The target was a rubrerythrin diiron-binding domain-containing protein from Atribacterota. Its binding site was a mostly helical surface, with a few loop residues, that mixed nonpolar and charged side chains.

Target sequence: MAMQFSADEVLEMAVELERRGIAFYENLSKKTSDQKSREIFIFLSEEEKKHLEYFQNTKDDLNTQIDFVPDTMDETVNYLGSLIENGVLGKVLQGIDLTQGDNSVEKALEVGMQVEKESVRFYESMEVMIPENKKEWLKKVVQEEKKHYAILLGIKKELGR

Starting 63-residue minibinder: DEVEEAARQLKDLTDAFVALIPRARSGEEARRIFRAFLRLLDPTKDALIEAFERAEEEEEEEQ

Predicted complex (target, then binder):
């Protein structure tokens, strides 16, 4: 059975994710000593700020503000956490050492690419849950996140020359 | 590598969300799933930032 979200609820979810994306990239940029890595994170933070402005302007018609600040633990959080712990814990116990002291710019690109990839997956899962006549703005967000991934991938390929 | 492990945690969290959200029976249940996702997302992203910072510090010390 297809579940119904209101477009306003999905829009508020998108606003919360964009705020966290901005904070994430800003924090990385402040903690990054390498100039090129810092520039990458600043670029991504600025792109997320443009999305937030777009969503905030679209949200002006909302009658209520839904606060998605994490609240008290409940059964759903515990279940979701157990699924994650089982996967992650198994990998940690295997003692995987996947790194060598490599280029911090390349690691910054990998961090950014992973985050953008997961954002695309998140927004695509939400797209199928809102009414057809309200999907256009979400489709635009998905395309922007895919563009960010492609930009980062292109930069990575230039470094690999 | 701490960065790759933290990135895998982010992927696993997203996998769980994507698997659960279509099964929500109501908007209230869907909102509960999203709140759970956010509650786990914040520490996952914090771990990724900390892992990146440590990897960068180790690289500088070896210079």
């Amino acid at each position: 059975m297809a579940m119904q979200f209101s477009a306003d609820e999905v829009l508020e979810m998108a606003v919360e994710l964009e705020r966290r994306g901005i904070a994430f990239y800003e924090n990385l940029s402040k903690k990054t000593s390498d100039q090129k890595s810092r520039e990458i994170f600043i670029f991504l933070s600025e792109e997320e700020k443009k999305h937030l402005e777009y969503f905030q302007n679209t949200k002006d018609d909302l009658n209520t503000q839904i606060d998605f600040v994490p609240d008290t633990m409940d059964e759903t959080v515990n279940y979701l956490g157990s699924l994650i712990e089982n996967g992650v814990l198994g990998k940690v116990l295997q003692g995987i050492d996947l790194t060598q002291g490599d280029n911090s710019v390349e690691k910054a690109l990998e961090v950014g690419m992973q985050v953008e990839k997961e954002s695309v997956r998140f927004y695509e899962s939400m797209e199928v849950m809102i009414p057809e006549n309200k999907k256009e703005w979400l489709k635009k967000v998905v395309q922007e996140e895919k563009k960010h991934y492609a930009i980062l991938l292109g930069i990575k390929k230039e470094l690999g020359r | 590598d701490e960065v790759e492990e933290a990135a895998r945690q982010l992927k696993d969290l997203t996998d769980a969300f994507v698997a659960l959200i279509p099964r929500a029976r109501s908007g209230e249940e869907a909102r509960r799933i999203f709140r759970a996702f956010l509650r786990l997302l914040d520490p996952t992203k914090d771990a990724l930032i900390e892992a990146f910072e440590r990897a960068e510090e180790e690289e500088e010390e070896e210079q």

All structures and changes in binding were computed rather than measured. Each round mutated the current lead, the best design up to that point, and was compared with it.

In round 1, P22Y+E56R was likely a setback. The mutations lay in the binder's first and second helices, respectively. Neither this variant nor the starting design could be placed reliably on the target, so no contacts explained the result.

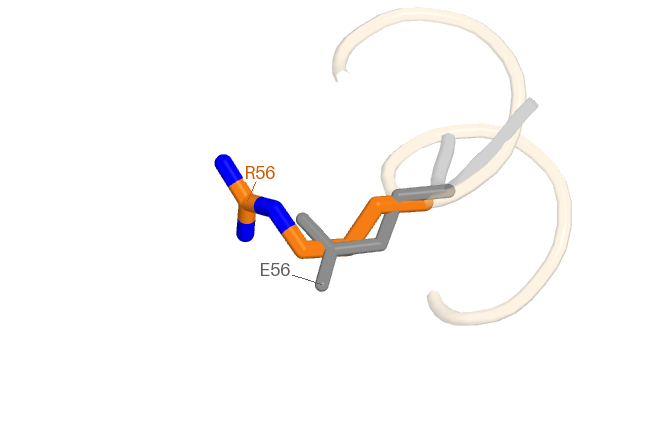
E56R, with the old binder overlaid on the new pose and no target residue near enough to draw; close-ups show old side chains in gray, new ones in orange and target residues in blue. Only one of the repeated predictions is pictured each time, with dashes for its possible hydrogen bonds; some don't hold up in repeat predictions, and the text doesn't count them.

With A30R in round 2, the binder plausibly bound the target less well. A long, charged side chain replaced a small one in the second helix, but the binding mode remained uncertain, and alanine was retained.

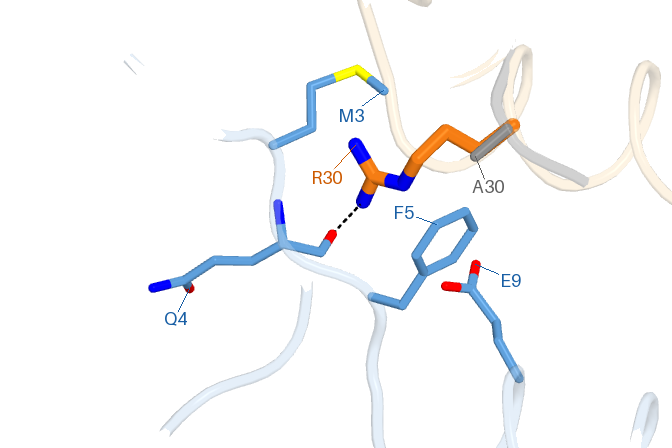
A30R, with target Met3, Phe5 and Glu9.

The round 3 variant, E53W+E59Y, was expected to bind about as tightly as the current lead. Replacing two second-helix glutamates with aromatics still gave no dependable pose, and the starting design stayed.

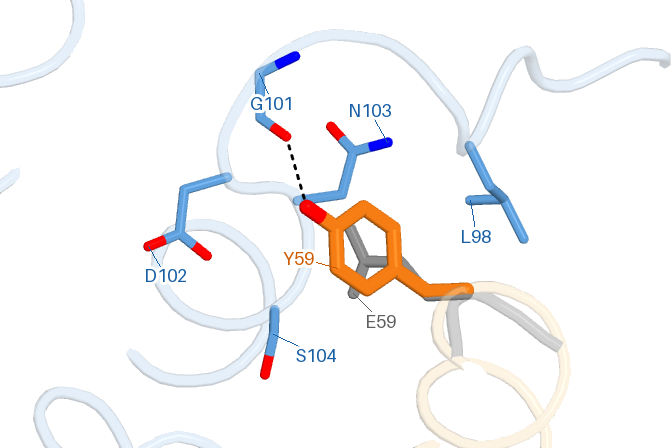
E59Y, with target Leu98, Asn103 and Ser104.

In round 4, A7L+K11E gave better predicted recognition and became the current lead. The binder now adopted a defined pose, with first-helix Leu7 against target Gln114 and binder Glu11 against target Glu118. Leucine's larger nonpolar surface may have outweighed the repulsion between the glutamates, although neither mutation was tested alone.

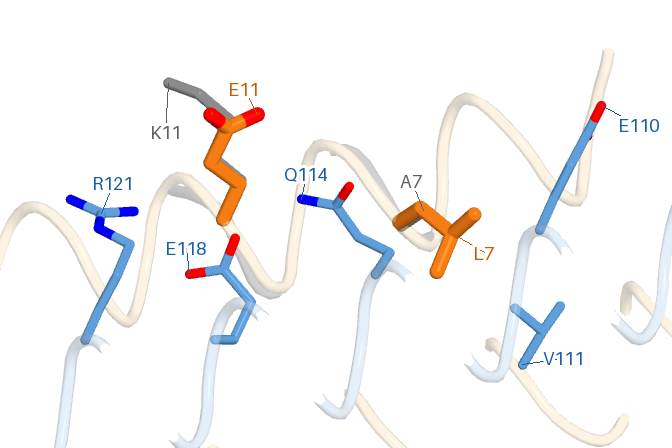
A7L+K11E, with target Val111, Gln114, Glu118 and Arg121.

With E11D+F34P+E56G in round 5, predicted affinity decreased and the pose became uncertain again. In the binder's second helix, Phe34 had rested on a patch including target Met13, Leu17 and Phe122, while binder Glu56 had hydrogen-bonded to target Ser33, Ser104 and the backbone of Ser33 and Asp34. Losing these side chains to residues that destabilize helices probably hurt, though the effect of shortening binder Glu11 could not be separated.

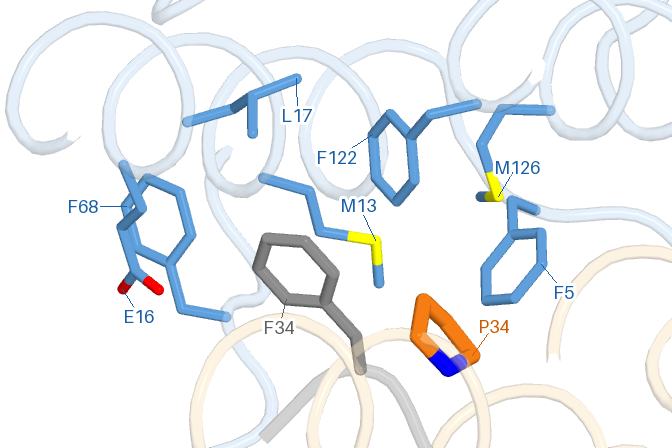
F34P, with target Met13, Glu16, Leu17 and Phe122.

S26T, in round 6, was likely a wash and was not kept. Either residue in this binder loop only grazed target Met3, leaving the added methyl group little to engage.

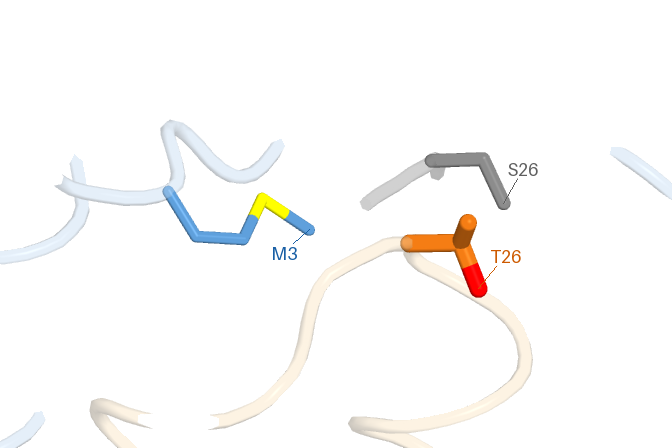
S26T, with target Met3.

With I49Y+E59R+E60D in round 7, binding was plausibly worse, and no reliable pose remained. In the second helix, Ile49 had contacted target Phe24, Leu28 and Lys31, while binder Glu59 and Glu60 had hydrogen-bonded to the target's Ser104 backbone and Ser33, respectively. Added bulk, reversed charge or shorter reach could each have disturbed this region.

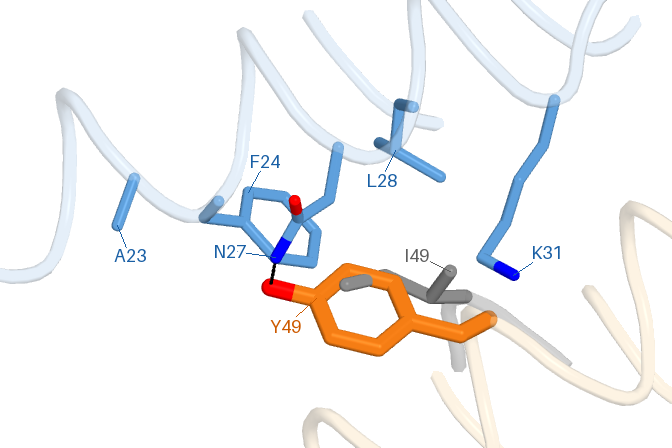
I49Y, with target Phe24, Leu28 and Lys31.

The round 8 variant, K45F, was expected to bind far more tightly and became the current lead. Lys45, in the binder's second helix, had touched target Phe24, whereas phenylalanine engaged both Phe24 and Arg20 of the target. The ring probably suited an aromatic neighbor and the arginine side chain better than lysine did, and it removed a positive charge near that arginine. The gain came despite lost contacts with target Leu17 and Lys31 elsewhere.

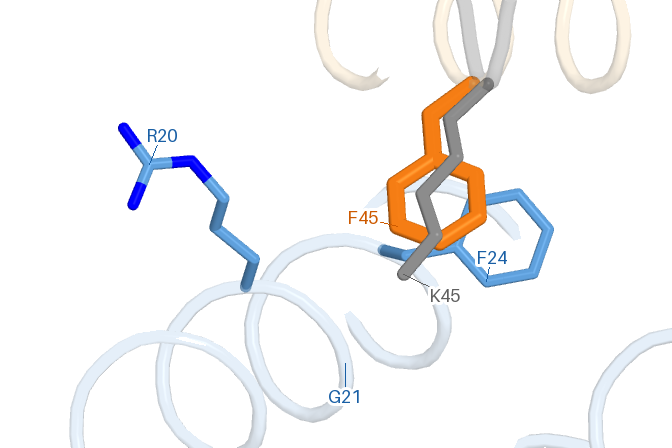
K45F, with target Arg20, Gly21 and Phe24.

In round 9, L41Y gave far poorer modelled recognition. Second-helix Leu41 had only skimmed target Leu17 and Arg20, while tyrosine lay against that leucine and further contacts appeared elsewhere. The contacts did not explain the loss, although a larger ring with a polar hydroxyl may have been hard to accommodate.

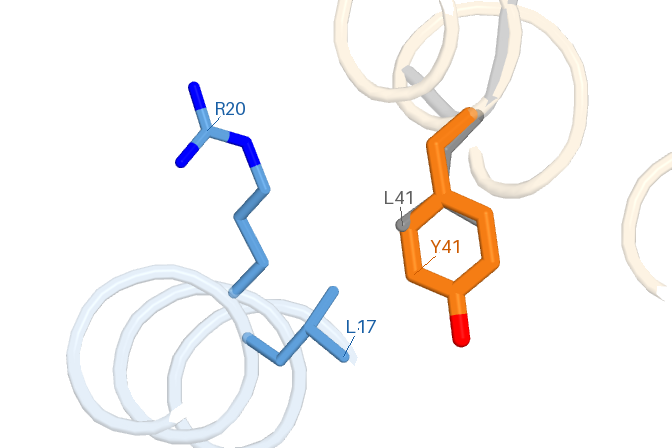
L41Y, with target Leu17 and Arg20.

With E5G+L40R+E59L in round 10, predicted affinity increased greatly, and all three mutations were carried forward. Near the end of the second helix, Leu59 nestled against target Asn103 and Ser104, replacing glutamate's hydrogen bonds to their backbone. Binder Glu5 had brushed target Val88 and binder Leu40 had contacted target Leu80, but their replacements had no consistent partner. The pose also shifted, drawing the binder off target Tyr79 and Ile84 and bringing its Val3 and Ile21 onto target Lys107 and Met129. This reseating may have mattered, but no single mutation could be credited.

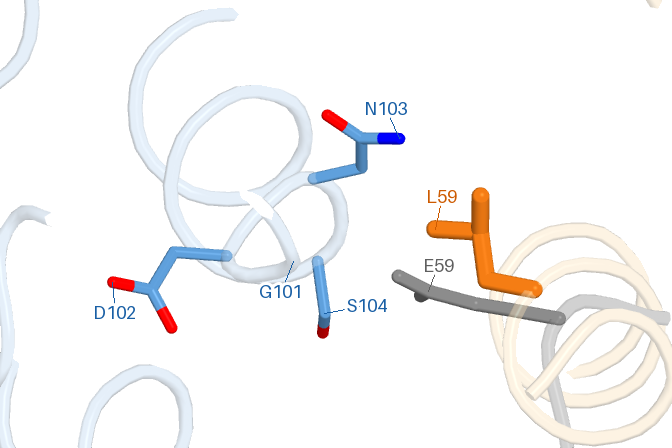
E59L, with target Asn103 and Ser104.

F34Q, in round 11, was likely a step backward. Binder Phe34 had contacted target Met13, Glu16 and Phe122. Glutamine kept only the methionine contact and reached target Phe5. A polar amide probably filled this largely nonpolar patch less well, despite new contacts along the binder's first helix.

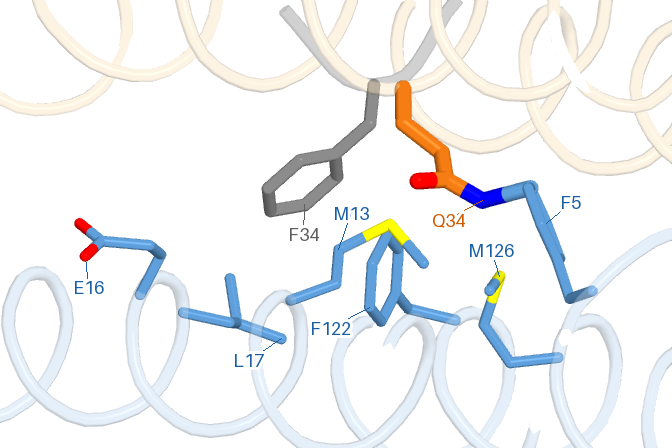
F34Q, with target Phe5, Met13, Glu16 and Phe122.

With E11G+L59F in round 12, the binder plausibly bound about the same, and the current lead stood. Binder Gly11 removed the like-charge pairing with target Glu118 but gave up packing there, while binder Phe59 kept leucine's partners and added target Lys107. The effects may have cancelled or may both have been small.

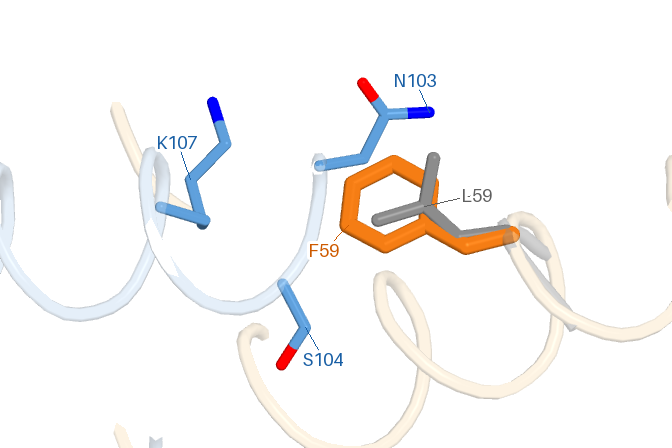
L59F, with target Asn103, Ser104 and Lys107.

The round 13 variant, F37V, was expected to bind about as tightly and was not adopted. Valine in the second helix still reached target Phe122, which gained binder Thr14 as a partner and lost binder Phe34. A ring therefore seemed unnecessary at position 37.

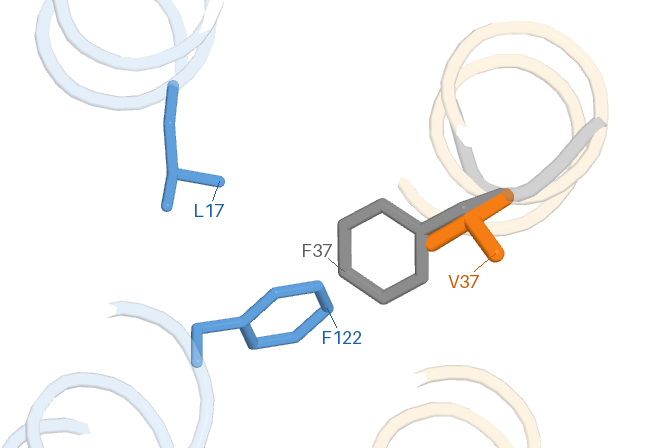
F37V, with target Leu17 and Phe122.

In round 14, F52Y left predicted recognition intact without displacing the current lead. Both rings projected from the second helix among target Leu28, Thr32, Phe41, Lys107 and Ala108. Tyrosine also reached target Val111, but binder Glu56 lost its hydrogen bond to target Ser104, perhaps an even exchange.

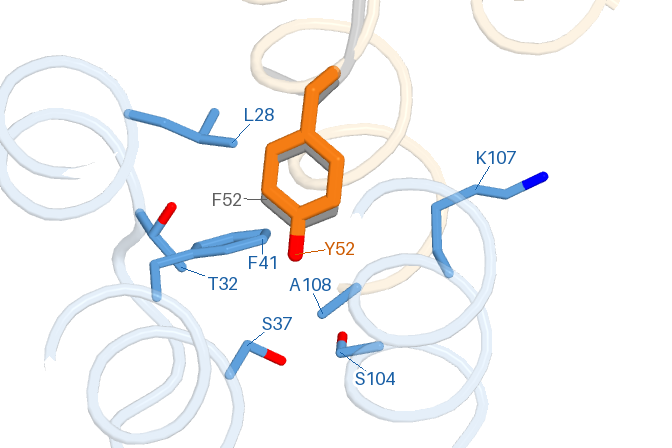
F52Y, with target Leu28, Thr32, Phe41, Lys107 and Ala108.

With V3I in round 15, computed affinity was maintained, and valine was retained. Both residues, near the start of the first helix, leaned on target Lys107, and the extra carbon apparently added little.

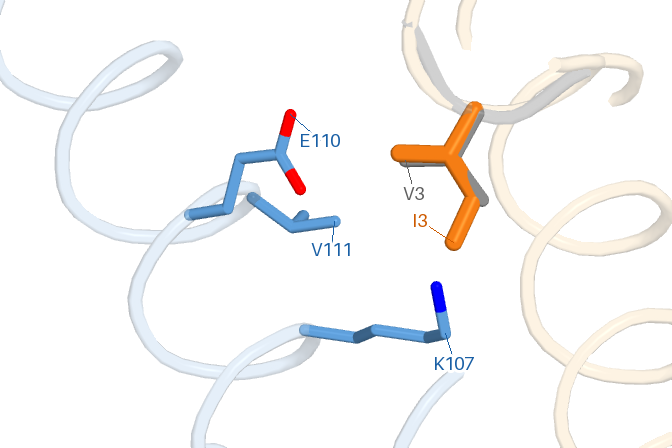
V3I, with target Lys107, Glu110 and Val111.

F34R+L38F, in round 16, was likely neutral and was not carried forward. Binder Arg34 formed salt bridges with target Glu12 and Glu16 and still touched target Met13, but no longer target Phe122. One helical turn away, binder Phe38 kept leucine's contacts with target Glu16 and Arg20 and added target Leu17 and Phe122. Charge pairing, the replacement ring or both may have supplied the compensation that F34Q lacked.

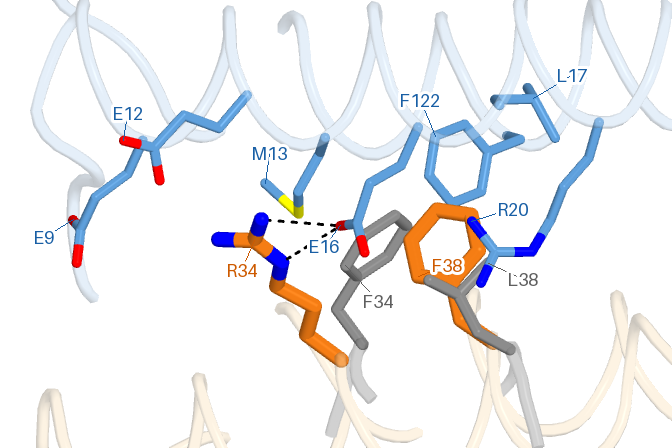
F34R+L38F, with target Glu12, Met13, Glu16, Leu17, Arg20 and Phe122.

In round 17, I21H+L48V gave poorer predicted recognition. First-helix His21 kept isoleucine's contact with target Met129, reached target Met126 and hydrogen-bonded to target Ser125. Second-helix Val48, like leucine, touched target Phe24 and Val111. These contacts did not account for the decline, which might have reflected a polar ring beside methionines, or valine's smaller size and weaker helix preference.

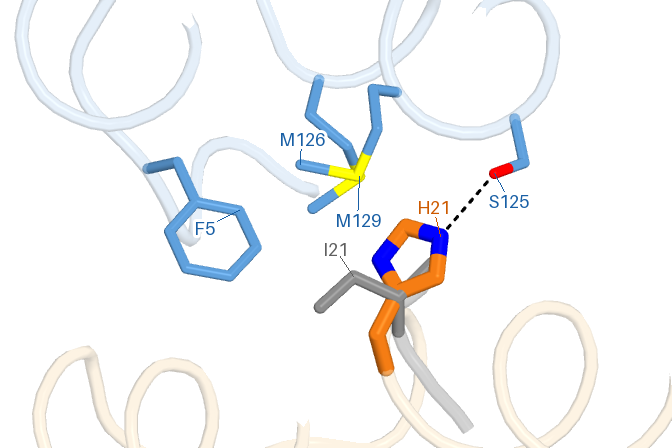
I21H, with target Ser125, Met126 and Met129.

The best design overall was that of round 10, which carried E5G+A7L+K11E+L40R+K45F+E59L. Its interface was modelled with confidence, and it was predicted to bind far better than the start.

Final sequence: DEVEGALRQLEDLTDAFVALIPRARSGEEARRIFRAFLRRLDPTFDALIEAFERAEEELEEEQ

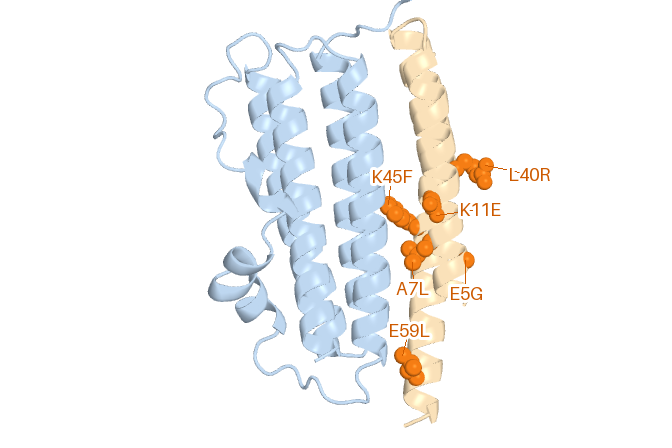
The final complex, with the target in pale blue, the binder in pale orange and side chains that differ from the start as orange spheres.

Overall, the predictions favored a binder presenting nonpolar side chains along both helices. The clearest preference was for phenylalanine at binder position 45, against target Arg20 and Phe24. Binder Leu48, Ile49 and either phenylalanine or tyrosine at 52 continued this surface toward target Leu28, Phe41 and Val111. Binder Phe34 and a nonpolar residue at 37 covered the patch around target Met13 and Phe122, with arginine at 34 tolerated alongside phenylalanine at 38. Leucines at binder positions 7 and 59, facing target Gln114 and Asn103, belonged to favored combinations but were not tested alone. Polar contacts completed the modelled interface: binder Asp15, Arg31 and Asp42 paired with target Arg121, Glu9 and Arg20, respectively, and binder Glu56 and Glu60 hydrogen-bonded to the target's Ser33 loop.

The predictions disfavored tyrosine at binder position 41 most clearly, and also glutamine at 34 and arginine at 30. With less certainty about the individual culprits, they argued against combinations that put proline or glycine at well-engaged helical positions, or polar rings at 21 and 49. Extra contacts alone did not reliably signal better predicted binding.